# Designing a minibinder for a VOC domain-containing protein

The target is a VOC domain-containing protein from Deinococcaceae.

Target sequence: MIVGLDHVQVCAPAGCEEAARTFFGTFLELPELRKPAPLRPHGGAWFGLPDGRQVHVGVEQAFAPARKAHPCLRCDDLEALTRRAEQFGVACEPDDRLEQRRVYLADPWGNRWEVVEGGHGSEVLLNDE

Starting binder sequence: SNTKEEREAITEAWEQLPEKYSIPELRAMSVDELVEVMQKHQREVGSLKAVIFILYMLIPQEKAQEVVKRLRAAQ

Backbone model:
């Protein structure tokens, strides 16, 4: 059966590869992964996370960002990420309403990214009613 | 593909821009104005890669691609 999350994909317009390397590769410091040869003609770019999961940027014709749907990443230093976003003019909206702190980033194409500070995954509250 | 040294050089190149222009001013420039500004900045920092990073962080992808195309043609 299902055993875990493998990757997330967001979409971007054709020709997105340099912008993706800039935002995910350089700004977020994620290593770019080699795409399988059959998939390279589709464009886009893949990036690794330290835990072995992946971020995929896929090309979508007539792209528009989702209004609500977004991935969530975990980081080890939200304050440093916030300062880096400010330094590079990346839209970054803090949200302190919950005990676990988080920010929302906009990527180059307007996709929303939630980023939480690490440790949140240690408590699971099942809805068993 | 990005070494620590490359990231540090890119950060330094970015930090030199606010001495001349604010981020809103740069975002308001035309393609022609950005080509001129970024050619000068490339000469000052000695890195086309750093200038390409700046453009993709600063402006929408289509506009950045046009500026980058012009910068590459001028090499």
């Amino acid at each position: 059966m299902i055993v875990g999350l493998d990757h997330v994909q967001v979409c971007a317009p054709a020709g997105c590869e340099e912008a993706a390397r800039t935002f995910f590769g350089t700004f977020l410091e994620l290593p770019e992964l080699r795409k399988p040869a059959p998939l390279r003609p589709h464009g886009g770019a893949w990036f690794g996370l330290p835990d072995g999961r992946q971020v995929h940027v896929g090309v979508e014709q007539a792209f528009a960002p989702a209004r609500k749907a977004h991935p969530c990443l975990r980081c080890d230093d939200l304050e440093a990420l916030t300062r880096r976003a400010e330094q590079f003019g990346v839209a970054c909206e803090p949200d302190d309403r919950l005990e676990q702190r988080r920010v929302y980033l906009a990527d180059p194409w307007g996709n929303r990214w939630e980023v939480v500070e690490g440790g949140h995954g240690s408590e699971v509250l099942l809805n068993d009613e | 593909s990005n070494t620590k040294e490359e990231r540090e050089a890119i950060t330094e190149a970015w930090e030199q821009l606010p001495e001349k222009y604010s981020i809103p001013e740069l975002r308001a420039m035309s393609v022609d104005e950005l080509v001129e500004v970024m050619q000068k900045h490339q000469r000052e920092v000695g890195s086309l890669k750093a200038v390409i990073f700046i453009l993709y962080m600063l402006i929408p992808q289509e506009k950045a691609q046009e500026v980058v195309k012009r910068l590459r043609a001028a090499q």

Every structure, gain, loss and tie described here is computed, not measured.

## The target's Phe88 and Cys16 regions

Does leucine in place of binder Trp14, with phenylalanine in place of binder Gln61, enhance predicted binding? Trp14 lies against target Gln87 and Phe88 and hydrogen-bonds to the Gln87 backbone. Gln61 touches target Cys16 and hydrogen-bonds to Trp109 and the Ala14 and Gly15 backbone.

No, predicted binding falls sharply, and the starting design remains the current lead. The mutant cannot be placed reliably, so contacts cannot explain why.

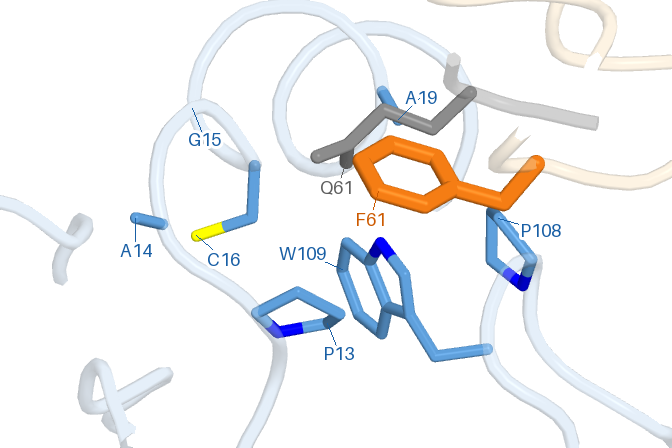
Phenylalanine (orange) in place of Gln61 (gray), with target residues including Cys16 and Trp109 in blue. Dashes in these pictures mark polar contacts in a single prediction; the text follows the consensus of the predictions, so the two can differ.

Would I expect to regret ordering histidine in place of Ile10 and leucine in place of Phe53? Ile10 grazes target Thr26, while Phe53 rests on target Thr22, Thr26 and Phe88.

Probably, as predicted binding is much worse. The binding position is uncertain, but leucine may cover less of that surface than the ring did.

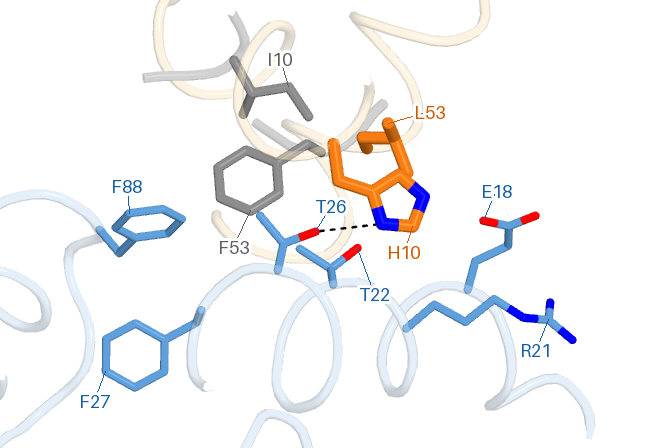
Leucine in place of Phe53 and histidine in place of Ile10, near target Thr22, Thr26 and Phe88.

Is a mutant with isoleucine in place of Thr11, alanine in place of Ile54 and phenylalanine in place of Gln61 predicted to be affinity-enhancing, affinity-reducing or neutral? Thr11 skims target Arg84, Gln87 and Phe88, binder Ile54 has no lasting contact, and Gln61 hydrogen-bonds around target Cys16.

It is predicted to be affinity-reducing. Without a dependable model of the complex, the cause stays open.

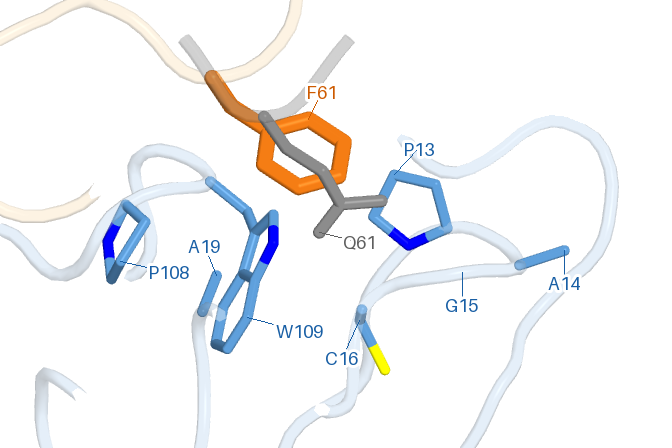
Phenylalanine in place of Gln61, beside target Ala14, Gly15 and Cys16.

True or false: leucine in place of Pro18, phenylalanine in place of Gln61 and glutamate in place of Ala73 would boost predicted affinity? Only Gln61 steadily touches the target, at Ala14, Gly15, Cys16 and Trp109.

True, predicted affinity rises, and this mutant becomes the current lead. Phe61 nestles among target Pro13, Cys16, Ala19 and Trp109, while binder Tyr56 loses its hydrogen bond to target Glu18. A ring plausibly suits this largely nonpolar pocket, though the other changes may contribute. The earlier Phe61 mutants may have suffered from their accompanying changes.

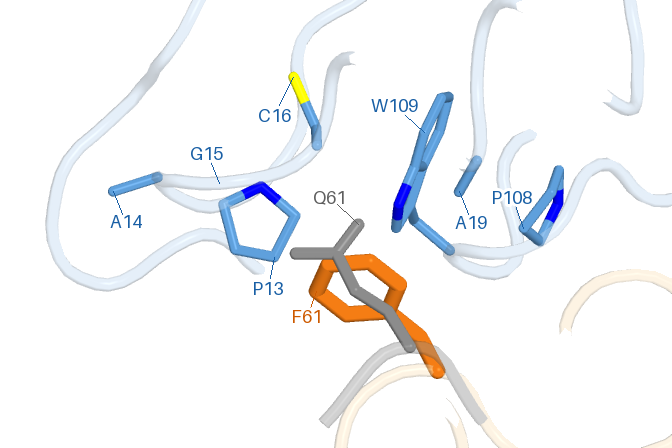
Phenylalanine in place of Gln61, among target Pro13, Cys16, Ala19 and Trp109.

Is there any predicted binding penalty from glutamine in place of Ile10, glutamate in place of Met57 and isoleucine in place of Leu58? Ile10 brushes target Thr26, Met57 sits against target Thr22 and Phe27, and Leu58 grazes target Phe88 and Gly89.

Yes, a large one is predicted, and no trustworthy complex emerges. Burying glutamate's charge against an aromatic surface is a likely cost.

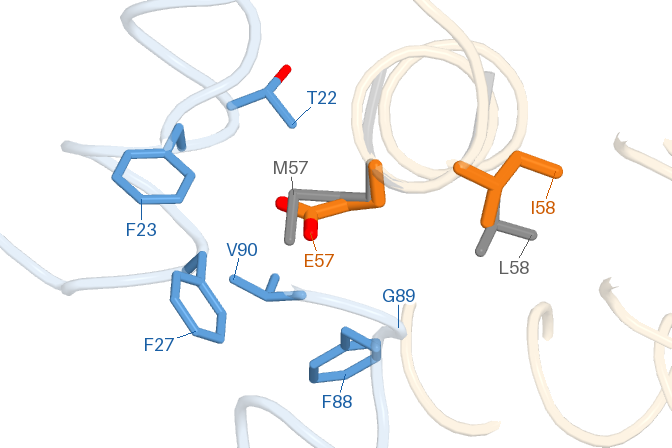
Glutamate in place of Met57 and isoleucine in place of Leu58, overlaid on the earlier design's pose near target Phe27 and Phe88.

Does valine in place of Ile23, with methionine in place of both Ile52 and Phe61, enhance predicted binding? Ile23 just reaches target Gly89, Ile52 leans on target Glu18, and Phe61 fills the pocket by target Trp109.

No, predicted binding is about the same, so the current lead stays. Met61 keeps the pocket contacts and adds target Gly15, suggesting that another sizeable nonpolar side chain can serve. Met52 still meets target Glu18, binder Val23 has no steady contact, and binder Arg72 loses its salt bridge to Glu18.

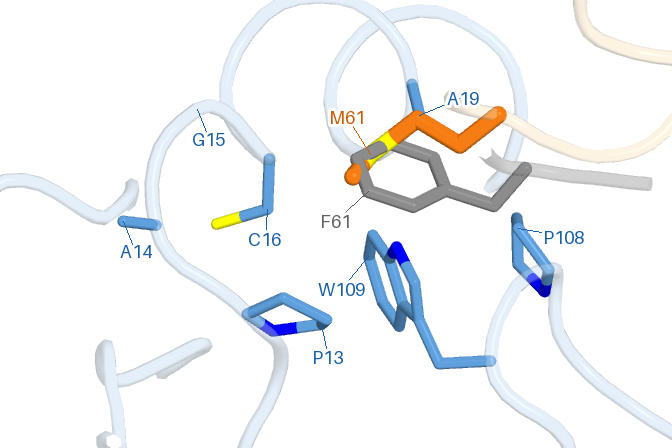
Methionine in place of Phe61, among target Pro13, Gly15, Cys16 and Trp109.

Would I expect to regret leucine in place of Trp14, glutamine in place of Phe61 and lysine in place of Arg72? The old residues respectively engage target Gln87 and Phe88, fill the Trp109 pocket, and form a salt bridge with Glu18.

Probably, since predicted binding drops steeply. Leu14 touches only target Phe88, Gln61 trades much of the pocket packing for hydrogen bonds, and Lys72 has no steady partner. Binder Phe53 also leaves target Thr26 and Phe88. Reduced aromatic packing may explain much of the drop.

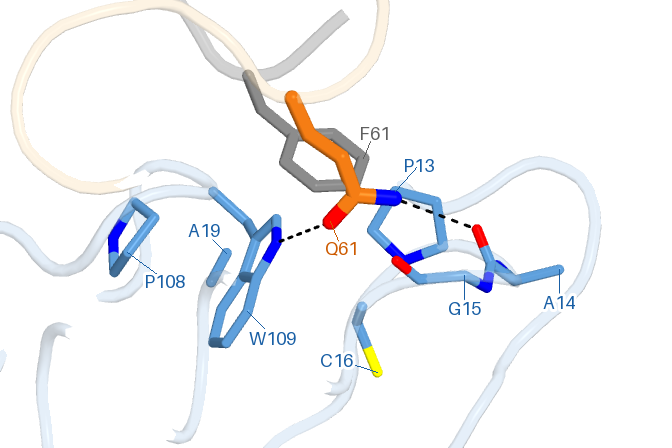
Glutamine in place of Phe61, beside target Ala14, Cys16 and Trp109.

## Along the target's helices

Would you class isoleucine in place of Thr11, with glutamate in place of Lys40, as raising, lowering or preserving predicted affinity? Thr11 lightly touches target Gln87 and Phe88, and binder Lys40 makes no lasting contact.

It lowers predicted affinity. Ile11 settles against target Phe88, binder Glu40 stays uninvolved, and binder Asn2 gains a hydrogen bond to the target's Gly25 backbone. These contacts do not explain the loss.

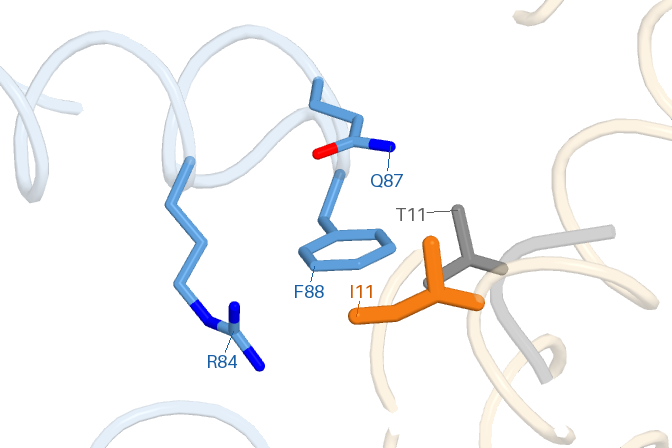
Isoleucine in place of Thr11, near target Arg84, Gln87 and Phe88.

True or false: methionine in place of Asn2 and serine in place of Thr11 would raise predicted affinity? Asn2 hydrogen-bonds to target Thr26, and Thr11 skims target Gln87 and Phe88.

False, predicted affinity falls a long way. Met2 touches target Thr26 without the hydrogen bond, while Ser11 keeps the same faint contacts. The lost polar contact may matter, as may threonine's missing methyl group.

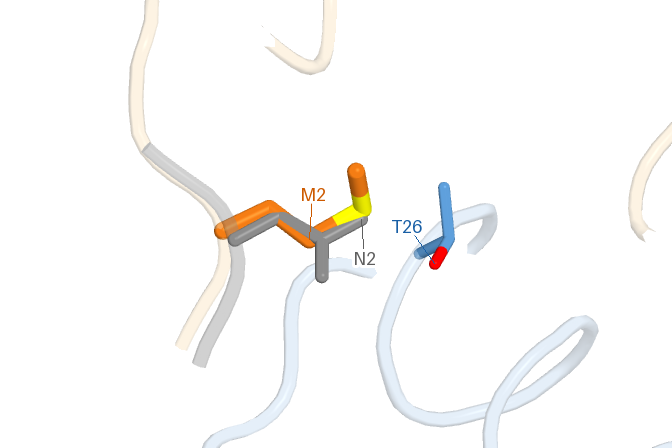
Methionine in place of Asn2, beside target Thr26.

Is any binding penalty expected from lysine in place of Tyr56, tyrosine in place of Met57 and lysine in place of Arg72? Tyr56 covers target Glu18, Ala19 and Thr22, Met57 meets target Thr22 and Phe27, and Arg72 pairs with target Glu18.

Yes, the predicted penalty is heavy, with no reliable placement. Removing one ring and crowding another in beside it may spoil the fit against the target helix.

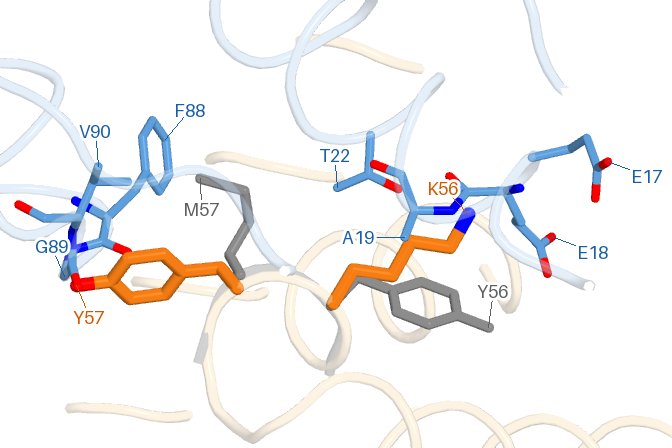
Tyrosine in place of Met57 and lysine in place of Tyr56, overlaid on the earlier design's pose near target Glu18, Thr22 and Phe88.

Does asparagine in place of Ile52, with glutamine in place of Leu58, enhance modelled binding? Ile52 rests on target Glu18, and Leu58 brushes target Phe88 and Gly89.

No, modelled binding is far weaker. Asn52 adds a hydrogen bond to target Glu18, as does Gln58 to the target's Phe88 backbone. However, binder Trp14 loses its packing against target Gln87, and binder Arg27 its hydrogen bond to target Gly89. The new bonds may not repay the cost of taking polar groups out of water.

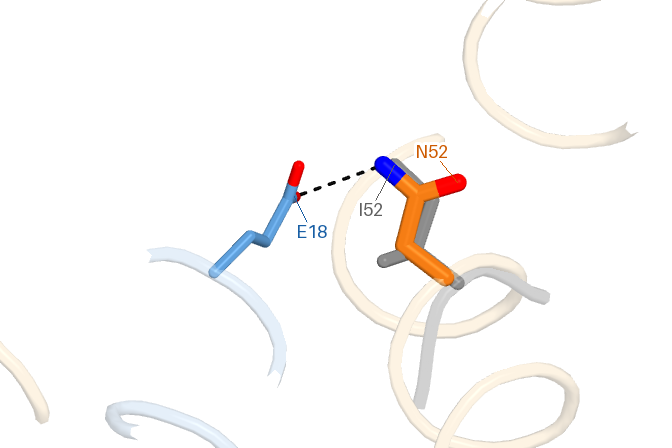
Asparagine in place of Ile52, beside target Glu18.

Going by the predictions, would I regret tyrosine in place of Asn2, alanine in place of Arg7 and isoleucine in place of Val68? Asn2 hydrogen-bonds to target Thr26, Arg7 forms a salt bridge with target Glu29, and Val68 grazes target Glu18.

Probably, for predicted binding is much poorer. Tyr2 lies against target Thr26, and Ala7 and Ile68 lack steady contacts, although binder Tyr56 regains its hydrogen bond to target Glu18. A looser hold near the binder's amino terminus is a plausible cause.

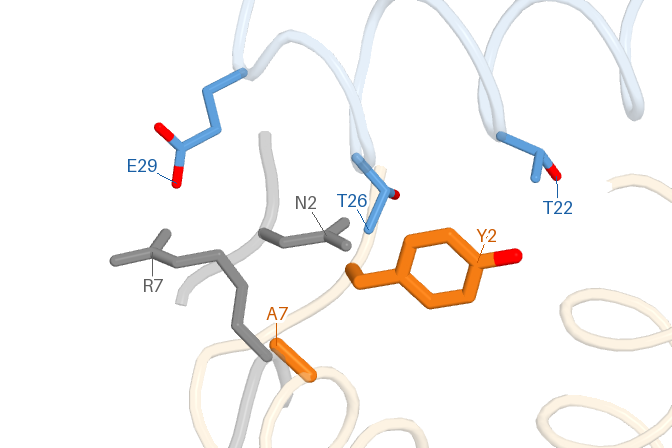
Tyrosine in place of Asn2 and alanine in place of Arg7, near target Thr26 and Glu29.

Is a mutant with leucine in place of Trp14, arginine in place of Ile52 and valine in place of Phe53 computed to be affinity-enhancing, affinity-reducing or neutral? Trp14 engages target Gln87 and Phe88, Ile52 meets target Glu18, and Phe53 spans target Thr22, Thr26 and Phe88.

It is computed to be strongly affinity-reducing. Arg52 gains a salt bridge with target Glu18, but Leu14 retains only target Phe88 and Val53 only target Thr22. The charge pair seemingly cannot make up for the lost rings.

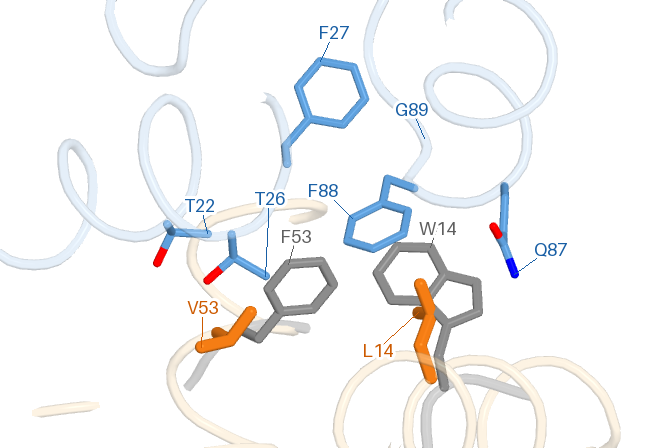
Valine in place of Phe53 and leucine in place of Trp14, near target Thr22, Thr26, Gln87 and Phe88.

True or false: threonine in place of Asn2, serine in place of Ile23 and asparagine in place of Met57 would boost predicted affinity? Asn2 hydrogen-bonds to target Thr26, Ile23 skims target Gly89, and Met57 presses against target Thr22 and Phe27.

False, predicted affinity plunges, and the mutant's position is uncertain. Short, polar asparagine may be a poor match for the nonpolar patch that methionine covered.

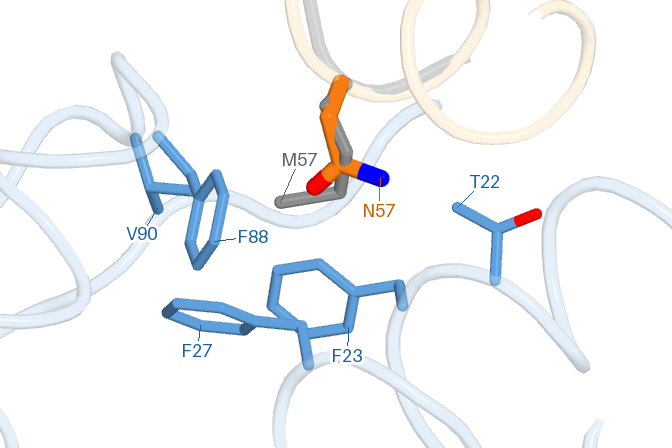
Asparagine in place of Met57, overlaid on the earlier design's pose near target Thr22, Phe23 and Phe27.

## The polar rim and neighbouring rings

Is there a predicted binding penalty for leucine in place of Arg7, proline in place of Phe61 and alanine in place of Arg72? The arginines pair with target Glu29 and Glu18 respectively, and Phe61 occupies the pocket by target Trp109.

Yes, a severe one is predicted, without a dependable complex. Neither salt bridge can form, and proline may distort its helix while underfilling the pocket.

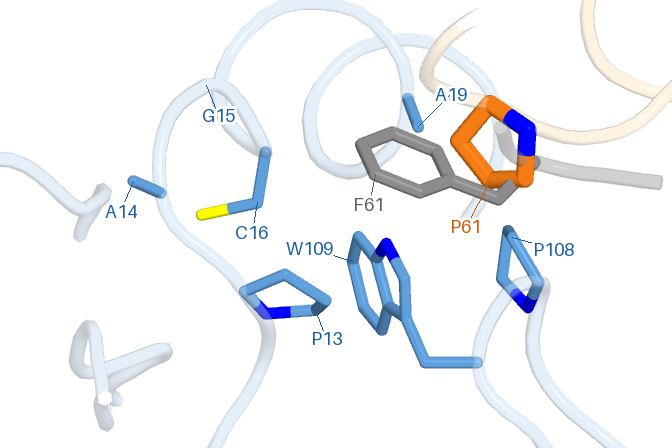
Proline in place of Phe61, near target Pro13, Cys16 and Trp109.

Does glutamate in place of Lys49, with isoleucine in place of Val68, enhance predicted binding? Lys49 has no steady contact, and Val68 only grazes target Glu18.

Yes, predicted binding improves, and both changes join the current lead. Their own contacts are unchanged and do not explain the gain. It may be indirect: binder Thr11 now meets target Phe88, while binder Glu15 and Tyr56 hydrogen-bond to target Gln87 and Glu18 respectively.

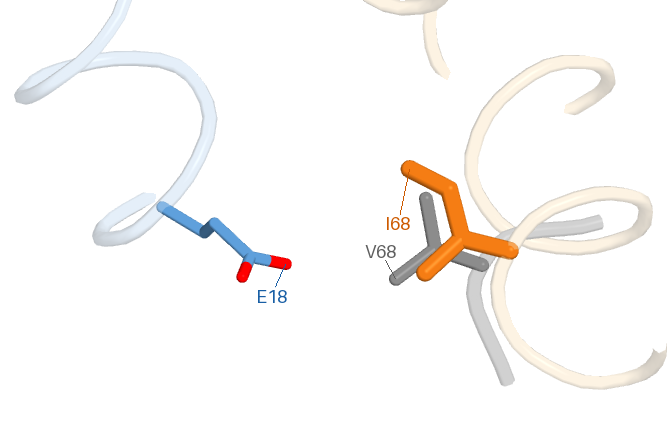
Isoleucine in place of Val68, near target Glu18.

Would I expect to regret arginine in place of Ile10, phenylalanine in place of Trp14 and lysine in place of Arg72? Ile10 brushes target Thr26, Trp14 hydrogen-bonds to target Gln87 and covers it and Phe88, and Arg72 pairs with target Glu18.

No, predicted binding improves, and this mutant becomes the current lead. Arg10 lies along target Thr26 and hydrogen-bonds to it, Phe14 retains only target Phe88, and Lys72 keeps the salt bridge. Binder Glu15 gains packing against target Gln87, while binder Arg7 loses its salt bridge and Tyr56 its hydrogen bond. Arginine's reach may help, but no change is tested alone.

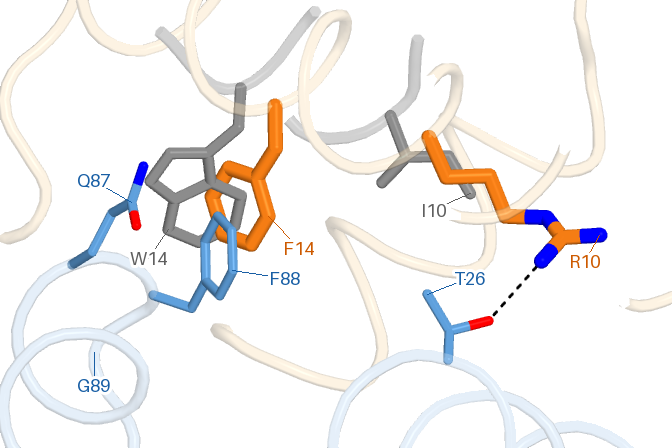
Phenylalanine in place of Trp14 and arginine in place of Ile10, near target Thr26, Gln87 and Phe88.

Would you class isoleucine in place of Thr11, tryptophan in place of Phe14 and lysine in place of Arg43 as raising, lowering or preserving predicted affinity? Thr11 and Phe14 both rest on target Phe88, while binder Arg43 has no lasting contact.

Together they greatly lower predicted affinity. Ile11 and Trp14 still meet target Phe88, binder Glu15 loses its packing against target Gln87, and binder Arg7 regains its salt bridge. The contacts explain little, although every mutant carrying Ile11 fares worse.

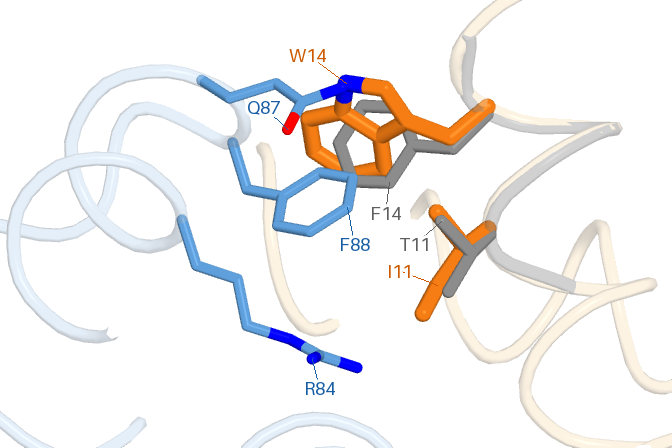
Isoleucine in place of Thr11 and tryptophan in place of Phe14, near target Arg84, Gln87 and Phe88.

Is any binding penalty computed for leucine in place of Arg7, glutamine in place of Arg27 and aspartate in place of Leu58? Arg7 lies against target Thr26 and Glu29, Arg27 hydrogen-bonds to the target's Gly89 backbone, and Leu58 skims target Phe88 and Gly89.

Yes, the computed penalty is large, and the mutant cannot be placed reliably. Shorter side chains may miss the arginines' partners, and aspartate may put a charge in nonpolar surroundings.

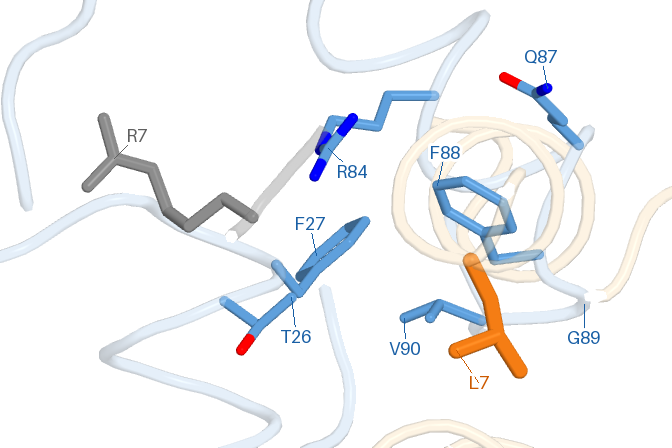
Leucine in place of Arg7, overlaid on the earlier design's pose with target Thr26, Phe27 and Phe88.

## The whole interface

The best design is the mutant that introduces Arg10, Phe14 and Lys72, and it also carries Leu18, Glu49, Phe61, Ile68 and Glu73. It is predicted to bind far better than the starting design.

Its sequence: SNTKEEREARTEAFEQLLEKYSIPELRAMSVDELVEVMQKHQREVGSLEAVIFILYMLIPFEKAQEVIKRLKEAQ

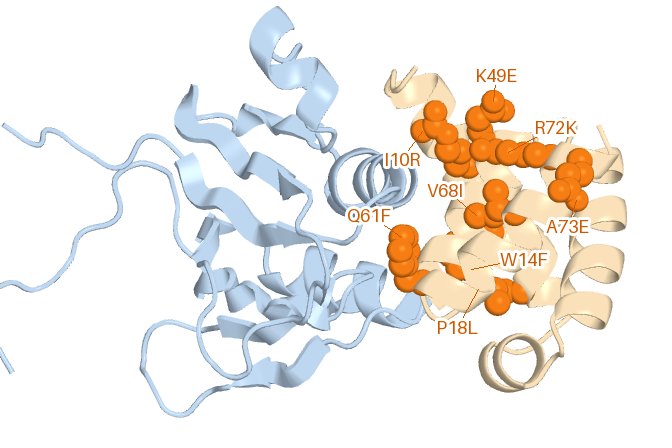
The final complex, with the target pale blue, the binder pale orange and side chains that differ from the start as orange spheres.

The predictions favor a nonpolar, ring-rich centre, though changes always come in groups and individual roles are inferred. Binder Phe53, Tyr56 and Met57 cover the target helix from Glu18 to Phe27. An aromatic residue at binder position 14, phenylalanine in the best design, meets target Phe88 alongside binder Thr11. Phenylalanine or methionine at position 61 fills the pocket by target Trp109, and isoleucine or methionine suits position 52.

Around that centre, they favor polar side chains: binder Asn2 at the target's Gly25 backbone, Arg7 and Arg10 by target Thr26, Glu15 at target Gln87, and Arg27 at target Gly89. Binder Lys72 pairs with target Glu18, although a salt bridge there appears dispensable.

They argue against smaller aliphatic residues at binder positions 14 and 53, polar or charged ones at 52, 57 and 58, isoleucine at 11 and proline at 61. Extra hydrogen bonds or salt bridges do not by themselves ensure better predicted binding, so the central packing is the first thing to preserve.